The target was the protein component of ribonuclease P from an Armatimonadota bacterium: MLPRKERLTDSEEFGQVFRRGRGVGGPLMLLKALKVRDDRVRVGVSVSRKLGKAVARNRAKRLLREAARRYVGAIRPGYDVVLVAKEGLASASFQEIVGSLGSLLFQARLLCSRRSPAESSSG

The starting binder was a 122-residue nanobody: QVQLVESGGGLVQAGGSLRLSCAASGSISSFLAVGWYRQAPGKQRELVAVIFIGGTTGYADSVEGRSTISSDNAKNTVYLQLSSLKPEDTAVYYCNALRGVTEGRPRNEFYWGQGTQVTVSS

Predicted starting complex, target first:
């Protein structure tokens, strides 16, 4: 689960990212990102109705939020990000979902390896 | 606890090729991503290529079409094949691994190797 300060849950703010954000997509999900004024990172998740019924959509939402949690410290600061699960995600493994998210973050130039580089260990 | 050791750098003529290796002391399948960065003198370190858990890849524009990143999980090694090398590819190349946080408060960790020098002569 994403920490509360990194959840994008307000419907108006969510809508702004969807309408104004730059998008990249693949077979499993769509990523939209909007530059914001402060150094925050927030991630919102939604699920296409085409993915399935409520149980399948709730599972997809949970998996996509967990995938986002894995990357949250590596996302470039100053963005609100919306992820929309597509139909193909319903049959994807968690590792496929995590890899797809990483690739989209990279395409959107949001994957930042320098977050806290002085605290990184090379053991 | 994780060590990354790069190898395969050296001096090469423009137009030539090199294969860089990044050997990890632990299982590379436990990382979200393993990537290659480079730093030329007086420049900031920049991402070159990355391979993600699950096998998807990404490349910087400057090397797309001239590079291939791959992994061999059995050998705990990630490779970067560079071809059609140019003098501007001259840099120290670093392997980097990104670990996700599993439980509790999220904190991503980045592990860096010591680097391997690539020098491309005209």
């Amino acid at each position: 689960m994403l920490p509360r300060k990194e959840r994008l849950t307000d419907s108006e703010e969510f809508g702004q990212v969807f309408r104004r954000g730059r998008g990249v997509g693949g077979p499993l999900m769509l990523l939209k990102a909007l530059k914001v004024r402060d150094d925050r990172v927030r991630v919102g998740v939604s699920v296409s109705r085409k993915l399935g019924k409520a149980v399948a959509r709730n599972r997809a939402k949970r998996l996509l939020r967990e995938a986002a949690r894995r990357y949250v410290g590596a996302i470039r600061p100053g963005y609100d990000v919306v992820l929309v699960a597509k139909e193909g995600l319903a049959s994807a493994s968690f590792q496929e979902i995590v890899g797809s998210l990483g690739s989209l973050l990279f395409q959107a130039r949001l994957l930042c390896s320098r977050r806290s580089p002085a605290e990184s260990s090379s053991g | 606890q994780v060590q990354l050791v790069e190898s395969g750098g050296g001096l090469v003529q423009a137009g030539g090729s090199l294969r860089l290796s990044c050997a990890a002391s632990g299982s590379i399948s436990s990382f979200l991503a393993v990537g290659w960065y480079r730093q030329a003198p007086g420049k900031q370190r920049e991402l070159v290529a990355v391979i993600f858990i699950g096998g998807t890849t990404g490349y910087a524009d400057s090397v797309e079409g001239r590079s291939t990143i791959s992994s061999d999980n059995a050998k705990n090694t990630v490779y970067l094949q560079l071809s059609s090398l140019k003098p501007e590819d001259t840099a120290v190349y670093y392997c980097n691994a990104l670990r996700g946080v599993t439980e509790g408060r999220p904190r991503n960790e980045f592990y860096w190797g010591q680097g391997t020098q690539v020098t491309v002569s005209s």

The site lay mainly on two helical stretches of the target, Arg69 to Ala74 and Gln95 to Gln107, and on the loop from Leu111 to Ser113. The nanobody's CDR1 and CDR3 met the first stretch, CDR2 and part of the framework met the second, and CDR3 also reached the loop. Numbering is sequential along each chain and follows no antibody scheme.

All structures and binding outcomes here were predicted, and none was measured. Each mutant was built from the best design so far, the incumbent, and compared with it. Substitutions always refer to the binder.

The first mutant, Ile53 to Val, Val101 to Ala and Thr102 to Gly, ranked better and became the incumbent. In CDR2, valine kept isoleucine's contacts with target Gln95 and Val98. In CDR3, Val101 had only grazed target Arg69 and Arg70, whereas Ala101 lay against Arg70 and formed a hydrogen bond between their backbones. Smaller side chains may have let the loop settle closer. Binder Asp61 also gained a salt bridge to target Arg109.

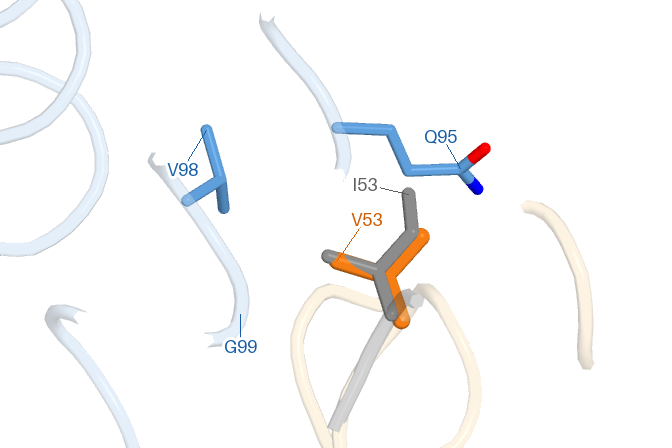
Ile53 to Val beside target Gln95, Val98 and Gly99, with the old side chain gray, the new one orange and the target blue. In every panel, a dashed line is a polar contact in that particular model; the text counts only contacts that most of the models share.

Phe31 to Leu with Gly58 to Asp also ranked better, and both were carried forward. Position 31 in CDR1 had no lasting contact either way. Gly58 in CDR2 had just brushed target Phe106, while aspartate packed against it and hydrogen-bonded to target Ser103. That polar contact may have helped, although the Asp61 salt bridge disappeared.

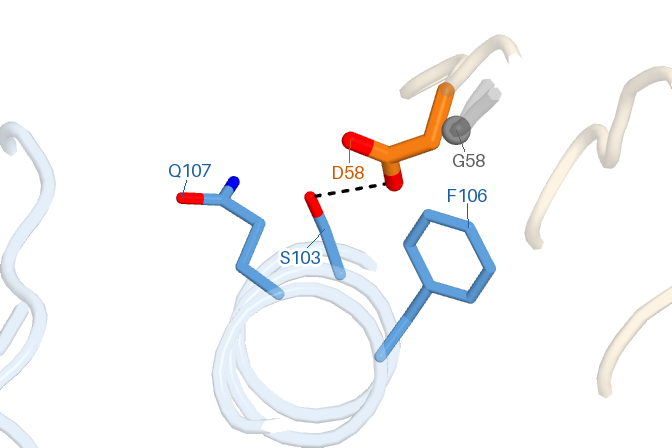
Gly58 to Asp beside target Ser103, Phe106 and Gln107.

Combining Gly54 to Arg, Ala101 to Lys and Asn108 to Ser ranked far worse. Arg54 gained a salt bridge to target Glu96, but Lys101 put a positive charge beside target Arg69. In CDR3, Asn108 had hydrogen-bonded to the target backbone at Arg70, Gly73 and Ala74; serine bonded at Val72 and Ala74 instead. Repulsion and the rearranged bonds could both have contributed.

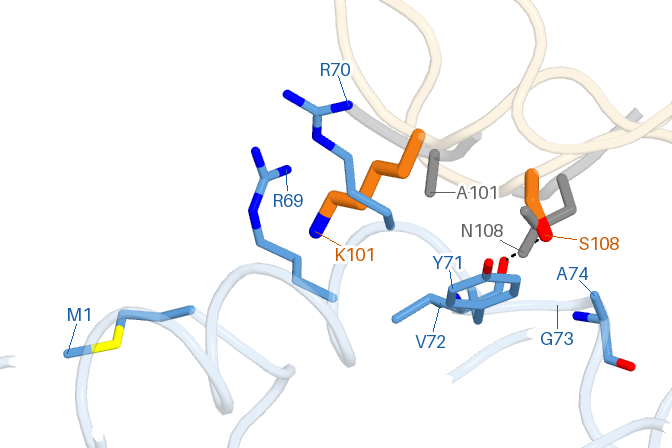
Asn108 to Ser and Ala101 to Lys near target Arg69 to Ala74.

Asp58 to Asn, Leu98 to Phe and Phe110 to Ile ranked far worse too. Asn58 preserved aspartate's contacts, so the trouble probably lay in CDR3. There Leu98 had rested on target Tyr71 and Ala74, and Phe110 on target Ala74, Cys112 and Ser113. Their replacements hardly reached the target, and the loop's hydrogen bonds to Arg70 were lost.

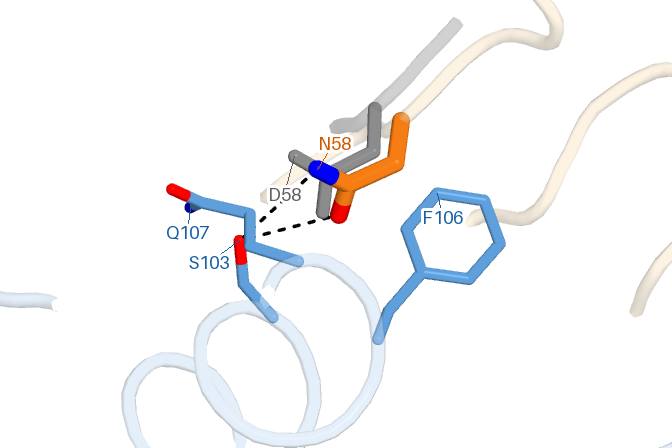
Asp58 to Asn beside target Ser103, Phe106 and Gln107.

A mutant carrying Asn108 to His, Glu109 to Phe and Phe110 to Val ranked worse. Histidine kept only the hydrogen bond to target Gly73, valine touched only target Ser113, and position 109 stayed clear of the target. Valine was presumably too short to cover the ring's patch.

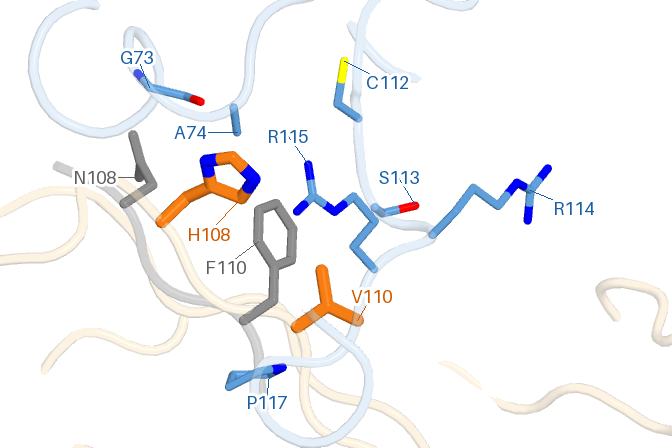
Asn108 to His and Phe110 to Val near target Gly73, Ala74, Cys112 and Ser113.

Gly54 to Arg paired with Phe110 to Tyr ranked far worse. Arginine again formed a salt bridge with target Glu96, and tyrosine traded packing on target Ala74 for a hydrogen bond to the Cys112 backbone. These contacts do not explain so large a drop.

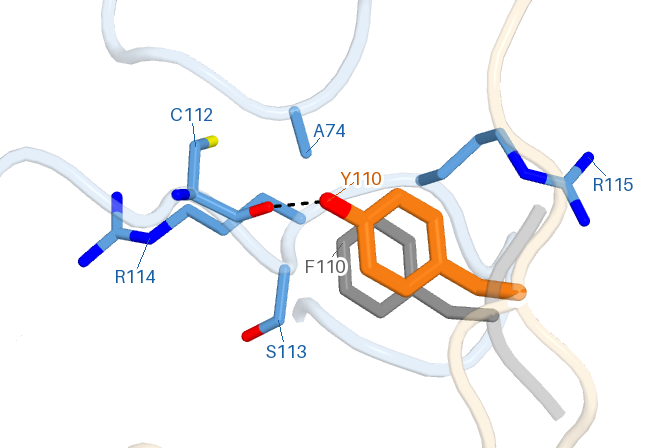
Phe110 to Tyr beside target Ala74, Cys112 and Ser113.

With Leu32 to Trp, Thr56 to Tyr and Asp58 to His, the design ranked worse. In CDR1, Trp32 kept leucine's contacts with target Arg70 and Tyr71 and added Val98. Tyr56 packed on target Gly99, Ser100 and Ser103, which threonine had only skimmed, and His58 retained the bond to Ser103. Broader contact did not pay here, for no evident reason.

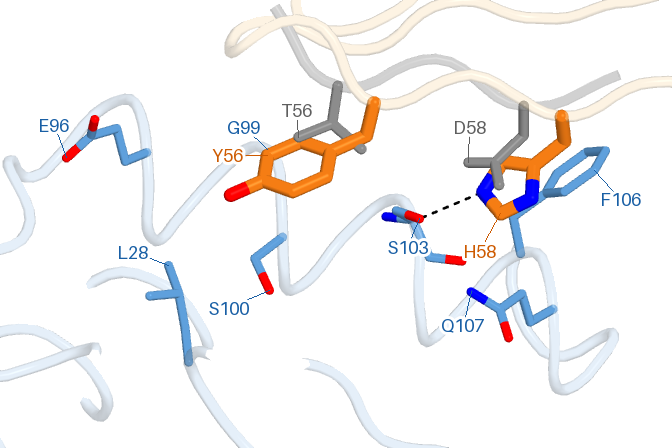
Asp58 to His and Thr56 to Tyr near target Gly99, Ser100, Ser103 and Phe106.

Phe52 to Leu with Asn108 to Gly ranked far worse. The CDR2 phenylalanine had covered target Gly99, Gly102, Ser103 and Leu111; leucine reached only Gly102 and Ser103. Glycines leave a flat patch on a helix, which an aromatic ring can suit well. Meanwhile binder Gly108 replaced asparagine's hydrogen bonds with a backbone bond to target Val72.

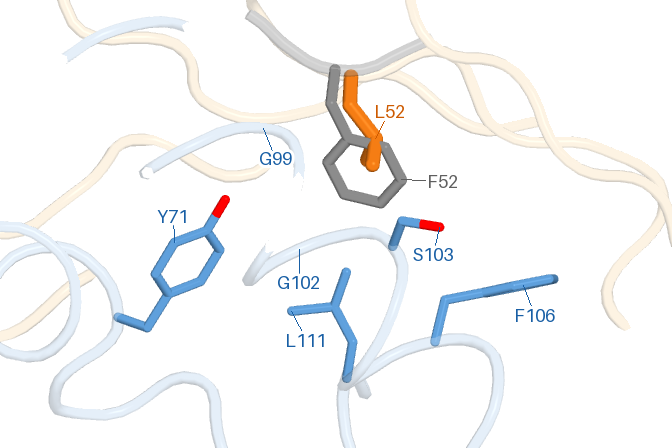
Phe52 to Leu beside target Gly99, Gly102, Ser103 and Leu111.

Putting in tyrosines, Leu32 to Tyr, Phe52 to Tyr and Asn108 to Tyr, ranked far worse. No reliable binding arrangement was predicted. Each substitution enlarged a residue already against the target, so crowding was a possible cause.

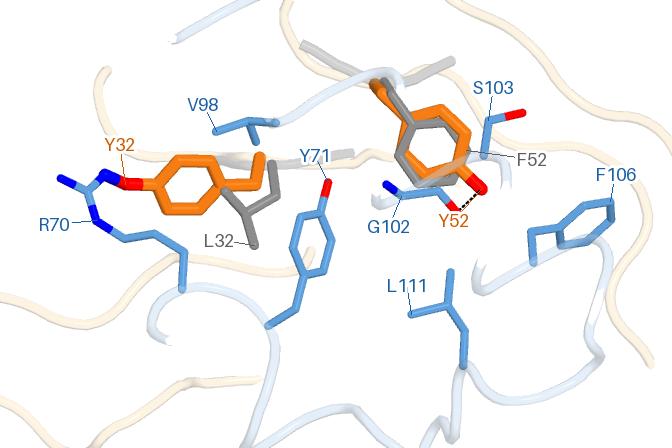
Phe52 to Tyr and Leu32 to Tyr near target Arg70, Tyr71, Gly102 and Phe106.

Asp58 to Asn, Asn108 to Lys and Phe110 to Tyr together ranked about level with the incumbent, which stayed. Asn58 still bonded to target Ser103, and this time Tyr110 kept all of phenylalanine's packing. Lys108 gave up asparagine's hydrogen bonds, perhaps offset by a new one from the binder's Gly102 backbone to target Arg69. Tyr110 was thus tolerable, casting suspicion on Arg54 in the earlier pair.

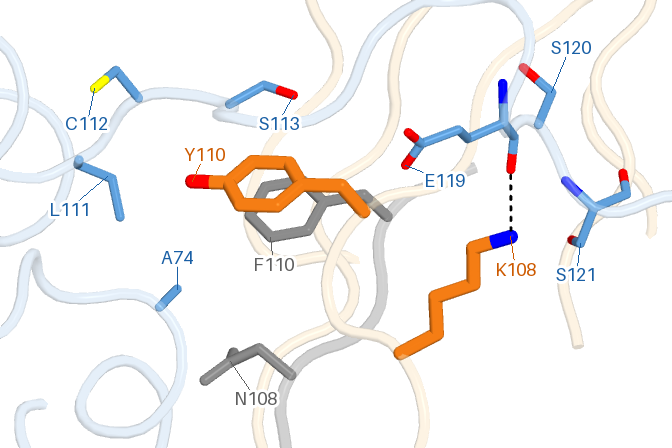
Phe110 to Tyr and Asn108 to Lys near target Ala74, Cys112, Ser113 and Ser120.

The mutant with Val53 to Leu, Asn108 to Tyr and Phe110 to Ser ranked far worse. Leu53 matched valine's contacts. Tyr108 lay on target Gly73 and Ala74 without hydrogen-bonding, and Ser110 lost hold of the target, so CDR3 was the likelier source of the drop.

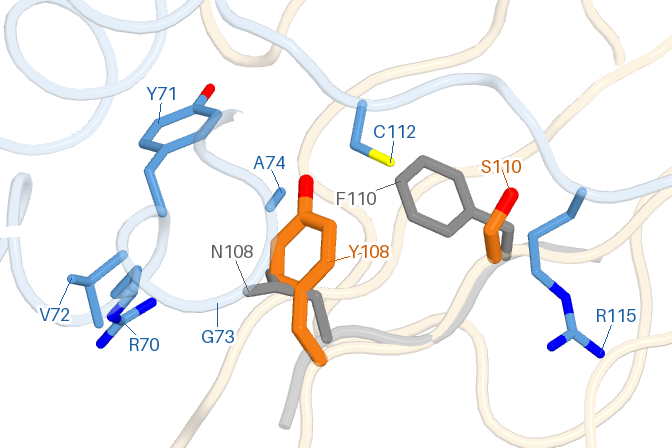
Asn108 to Tyr and Phe110 to Ser near target Gly73, Ala74 and Cys112.

Leu32 to Gln, Val53 to Met and Gly54 to Met ranked far worse. The complex could not be modelled with confidence. A polar group had replaced the leucine beside target Tyr71, and longer side chains had entered near target Gln95, but their effects could not be separated.

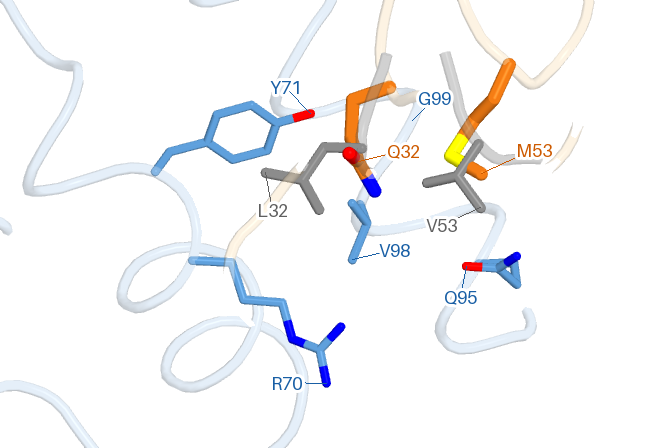
Val53 to Met and Leu32 to Gln near target Arg70, Tyr71, Gln95 and Val98.

The combination of Leu32 to Ile, Phe52 to Val and Asp58 to Glu likewise ranked far worse. With no dependable model of its contacts, one could only suspect that valine was too small for the helix surface that Phe52 had covered.

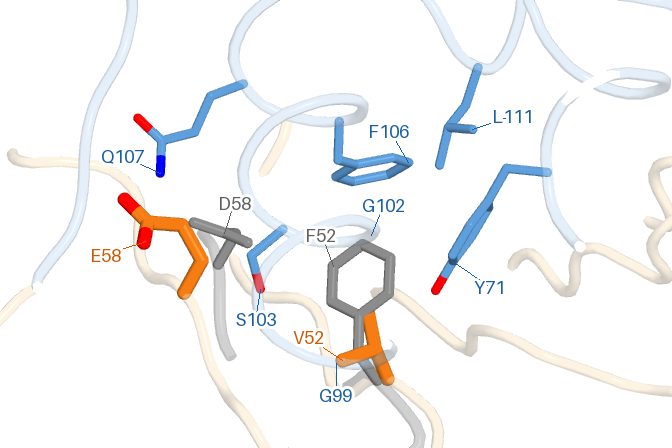
Phe52 to Val and Asp58 to Glu near target Gly102, Ser103, Phe106 and Gln107.

Asp58 to Gly, Ala101 to Pro and Gly102 to Thr left the ranking essentially unchanged, and were not kept. Gly58 lost the hydrogen bond to target Ser103. Pro101, which lacks a backbone NH, packed on target Arg70 without alanine's hydrogen bond, and Thr102 made no lasting contact. Neither bond appeared essential in this setting.

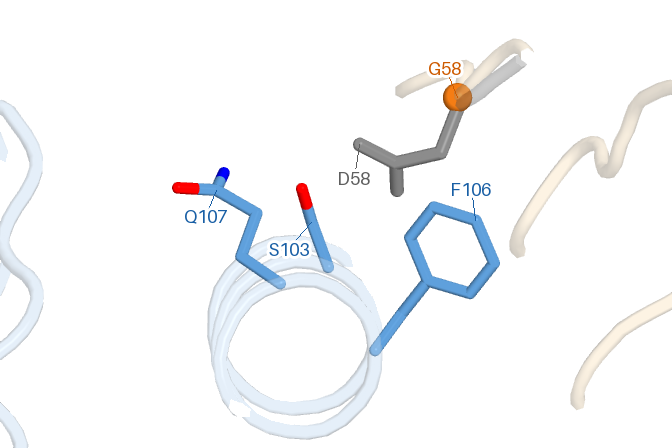
Asp58 to Gly beside target Ser103, Phe106 and Gln107.

A mutant with Leu32 to Gln, Val53 to Ile and Gly100 to Glu ranked far worse. Ile53 kept valine's contacts, and Glu100 in CDR3 gained a salt bridge to target Arg70. Gln32 bonded to the Arg70 backbone but left Tyr71, and binder Ala101 lost its hydrogen bond. The new polar contacts apparently could not make up for these losses.

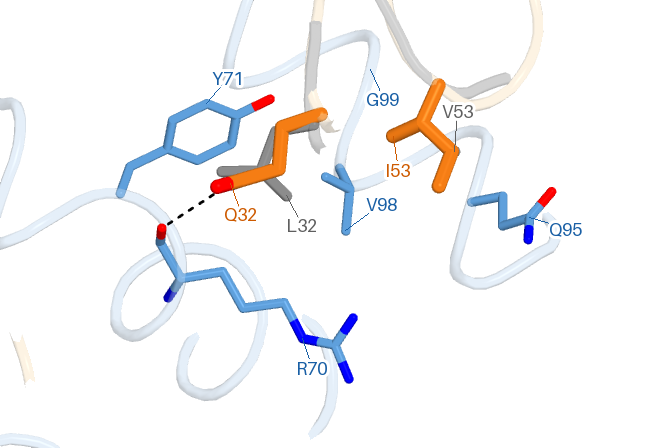
Leu32 to Gln and Val53 to Ile near target Arg70, Tyr71, Gln95 and Val98.

Leu32 to Phe with Phe110 to Asn ranked far worse. Both altered hydrophobic contacts, at target Tyr71 and Ala74 respectively, and the predicted complex was too uncertain to show which mattered.

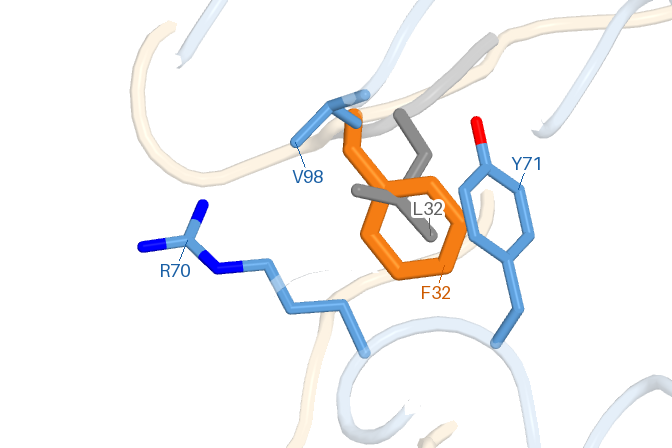
Leu32 to Phe beside target Arg70, Tyr71 and Val98.

Leu32 to Asn with Phe110 to Leu also ranked far worse. Asn32 still touched target Tyr71 and bonded to the Arg70 backbone, but Leu110 reached only target Ser113. Binder Asn108 lost its bonds to target Gly73 and Ala74 while gaining one to Tyr71, and Ala101 lost its bond, suggesting that CDR3 had shifted.

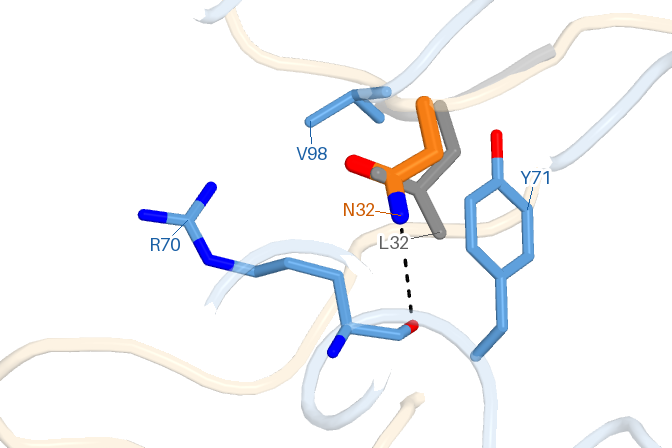
Leu32 to Asn beside target Arg70, Tyr71 and Val98.

Thr56 to Asn, Pro106 to Tyr and Glu109 to Tyr ranked better, giving a new incumbent. Where threonine had skimmed the helix, Asn56 packed on target Gly99 and Ser103 and hydrogen-bonded to the Ser100 backbone. In CDR3, Tyr106 reached target Pro3 from a position previously out of contact, while Tyr109 made no steady contact. The backbones of binder Gly102 and Arg105 also bonded to target Arg69. Any of these gains may have contributed.

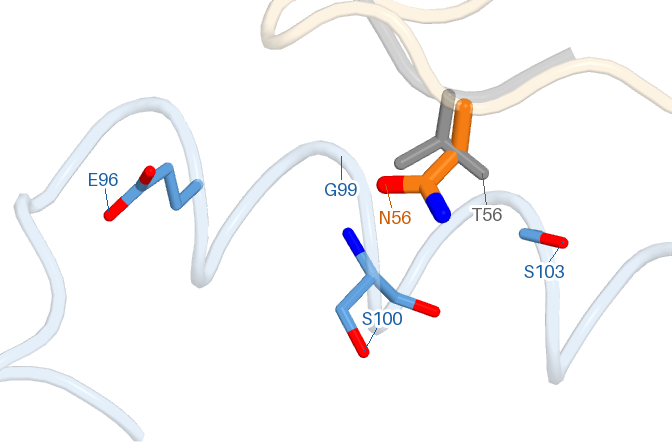
Thr56 to Asn beside target Glu96, Gly99, Ser100 and Ser103.

That mutant was the best overall, ranking far better than the start with a confidently predicted interface. It carried Leu31, Val53, Asn56, Asp58, Ala101, Gly102, Tyr106 and Tyr109: QVQLVESGGGLVQAGGSLRLSCAASGSISSLLAVGWYRQAPGKQRELVAVIFVGGNTDYADSVEGRSTISSDNAKNTVYLQLSSLKPEDTAVYYCNALRGAGEGRYRNYFYWGQGTQVTVSS

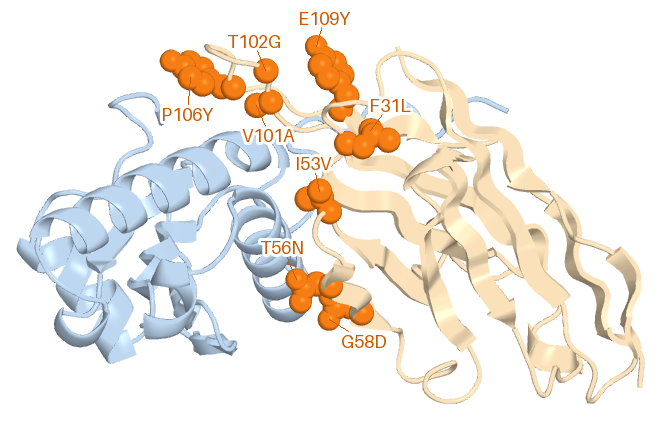
The final complex, with the target pale blue, the binder pale orange and side chains that differ from the start as orange spheres.

For this target, the predictions favored a hydrophobic core of binder residues: Leu32 on target Arg70 and Tyr71, Leu98 on Tyr71 and Ala74, Phe52 on the flat helix face around Gly102, and an aromatic ring at 110 over Ala74, Cys112 and Ser113. Binder Leu47 and Val50, never varied, packed on target Phe106, and Val53 on Gln95 and Val98.

Around that core, they favored short polar side chains, with Asn56 and Asp58 near target Ser100 and Ser103, and Asn108 bonding to the backbone from Arg70 to Ala74. Small residues at binder positions 101 and 102 suited the approach to target Arg69 and Arg70, and Tyr106 extended the interface to target Pro3. Asp58, Ala101 and Asn108 could each be replaced without loss in some combination.

The predictions disfavored mutants that replaced Leu32 or Phe52, removed the ring at 110, put a long side chain at 54, or set lysine beside target Arg69. Salt bridges to target Glu96 or Arg70 did not rescue their mutants. Since substitutions always came in groups, each of these preferences remains an inference.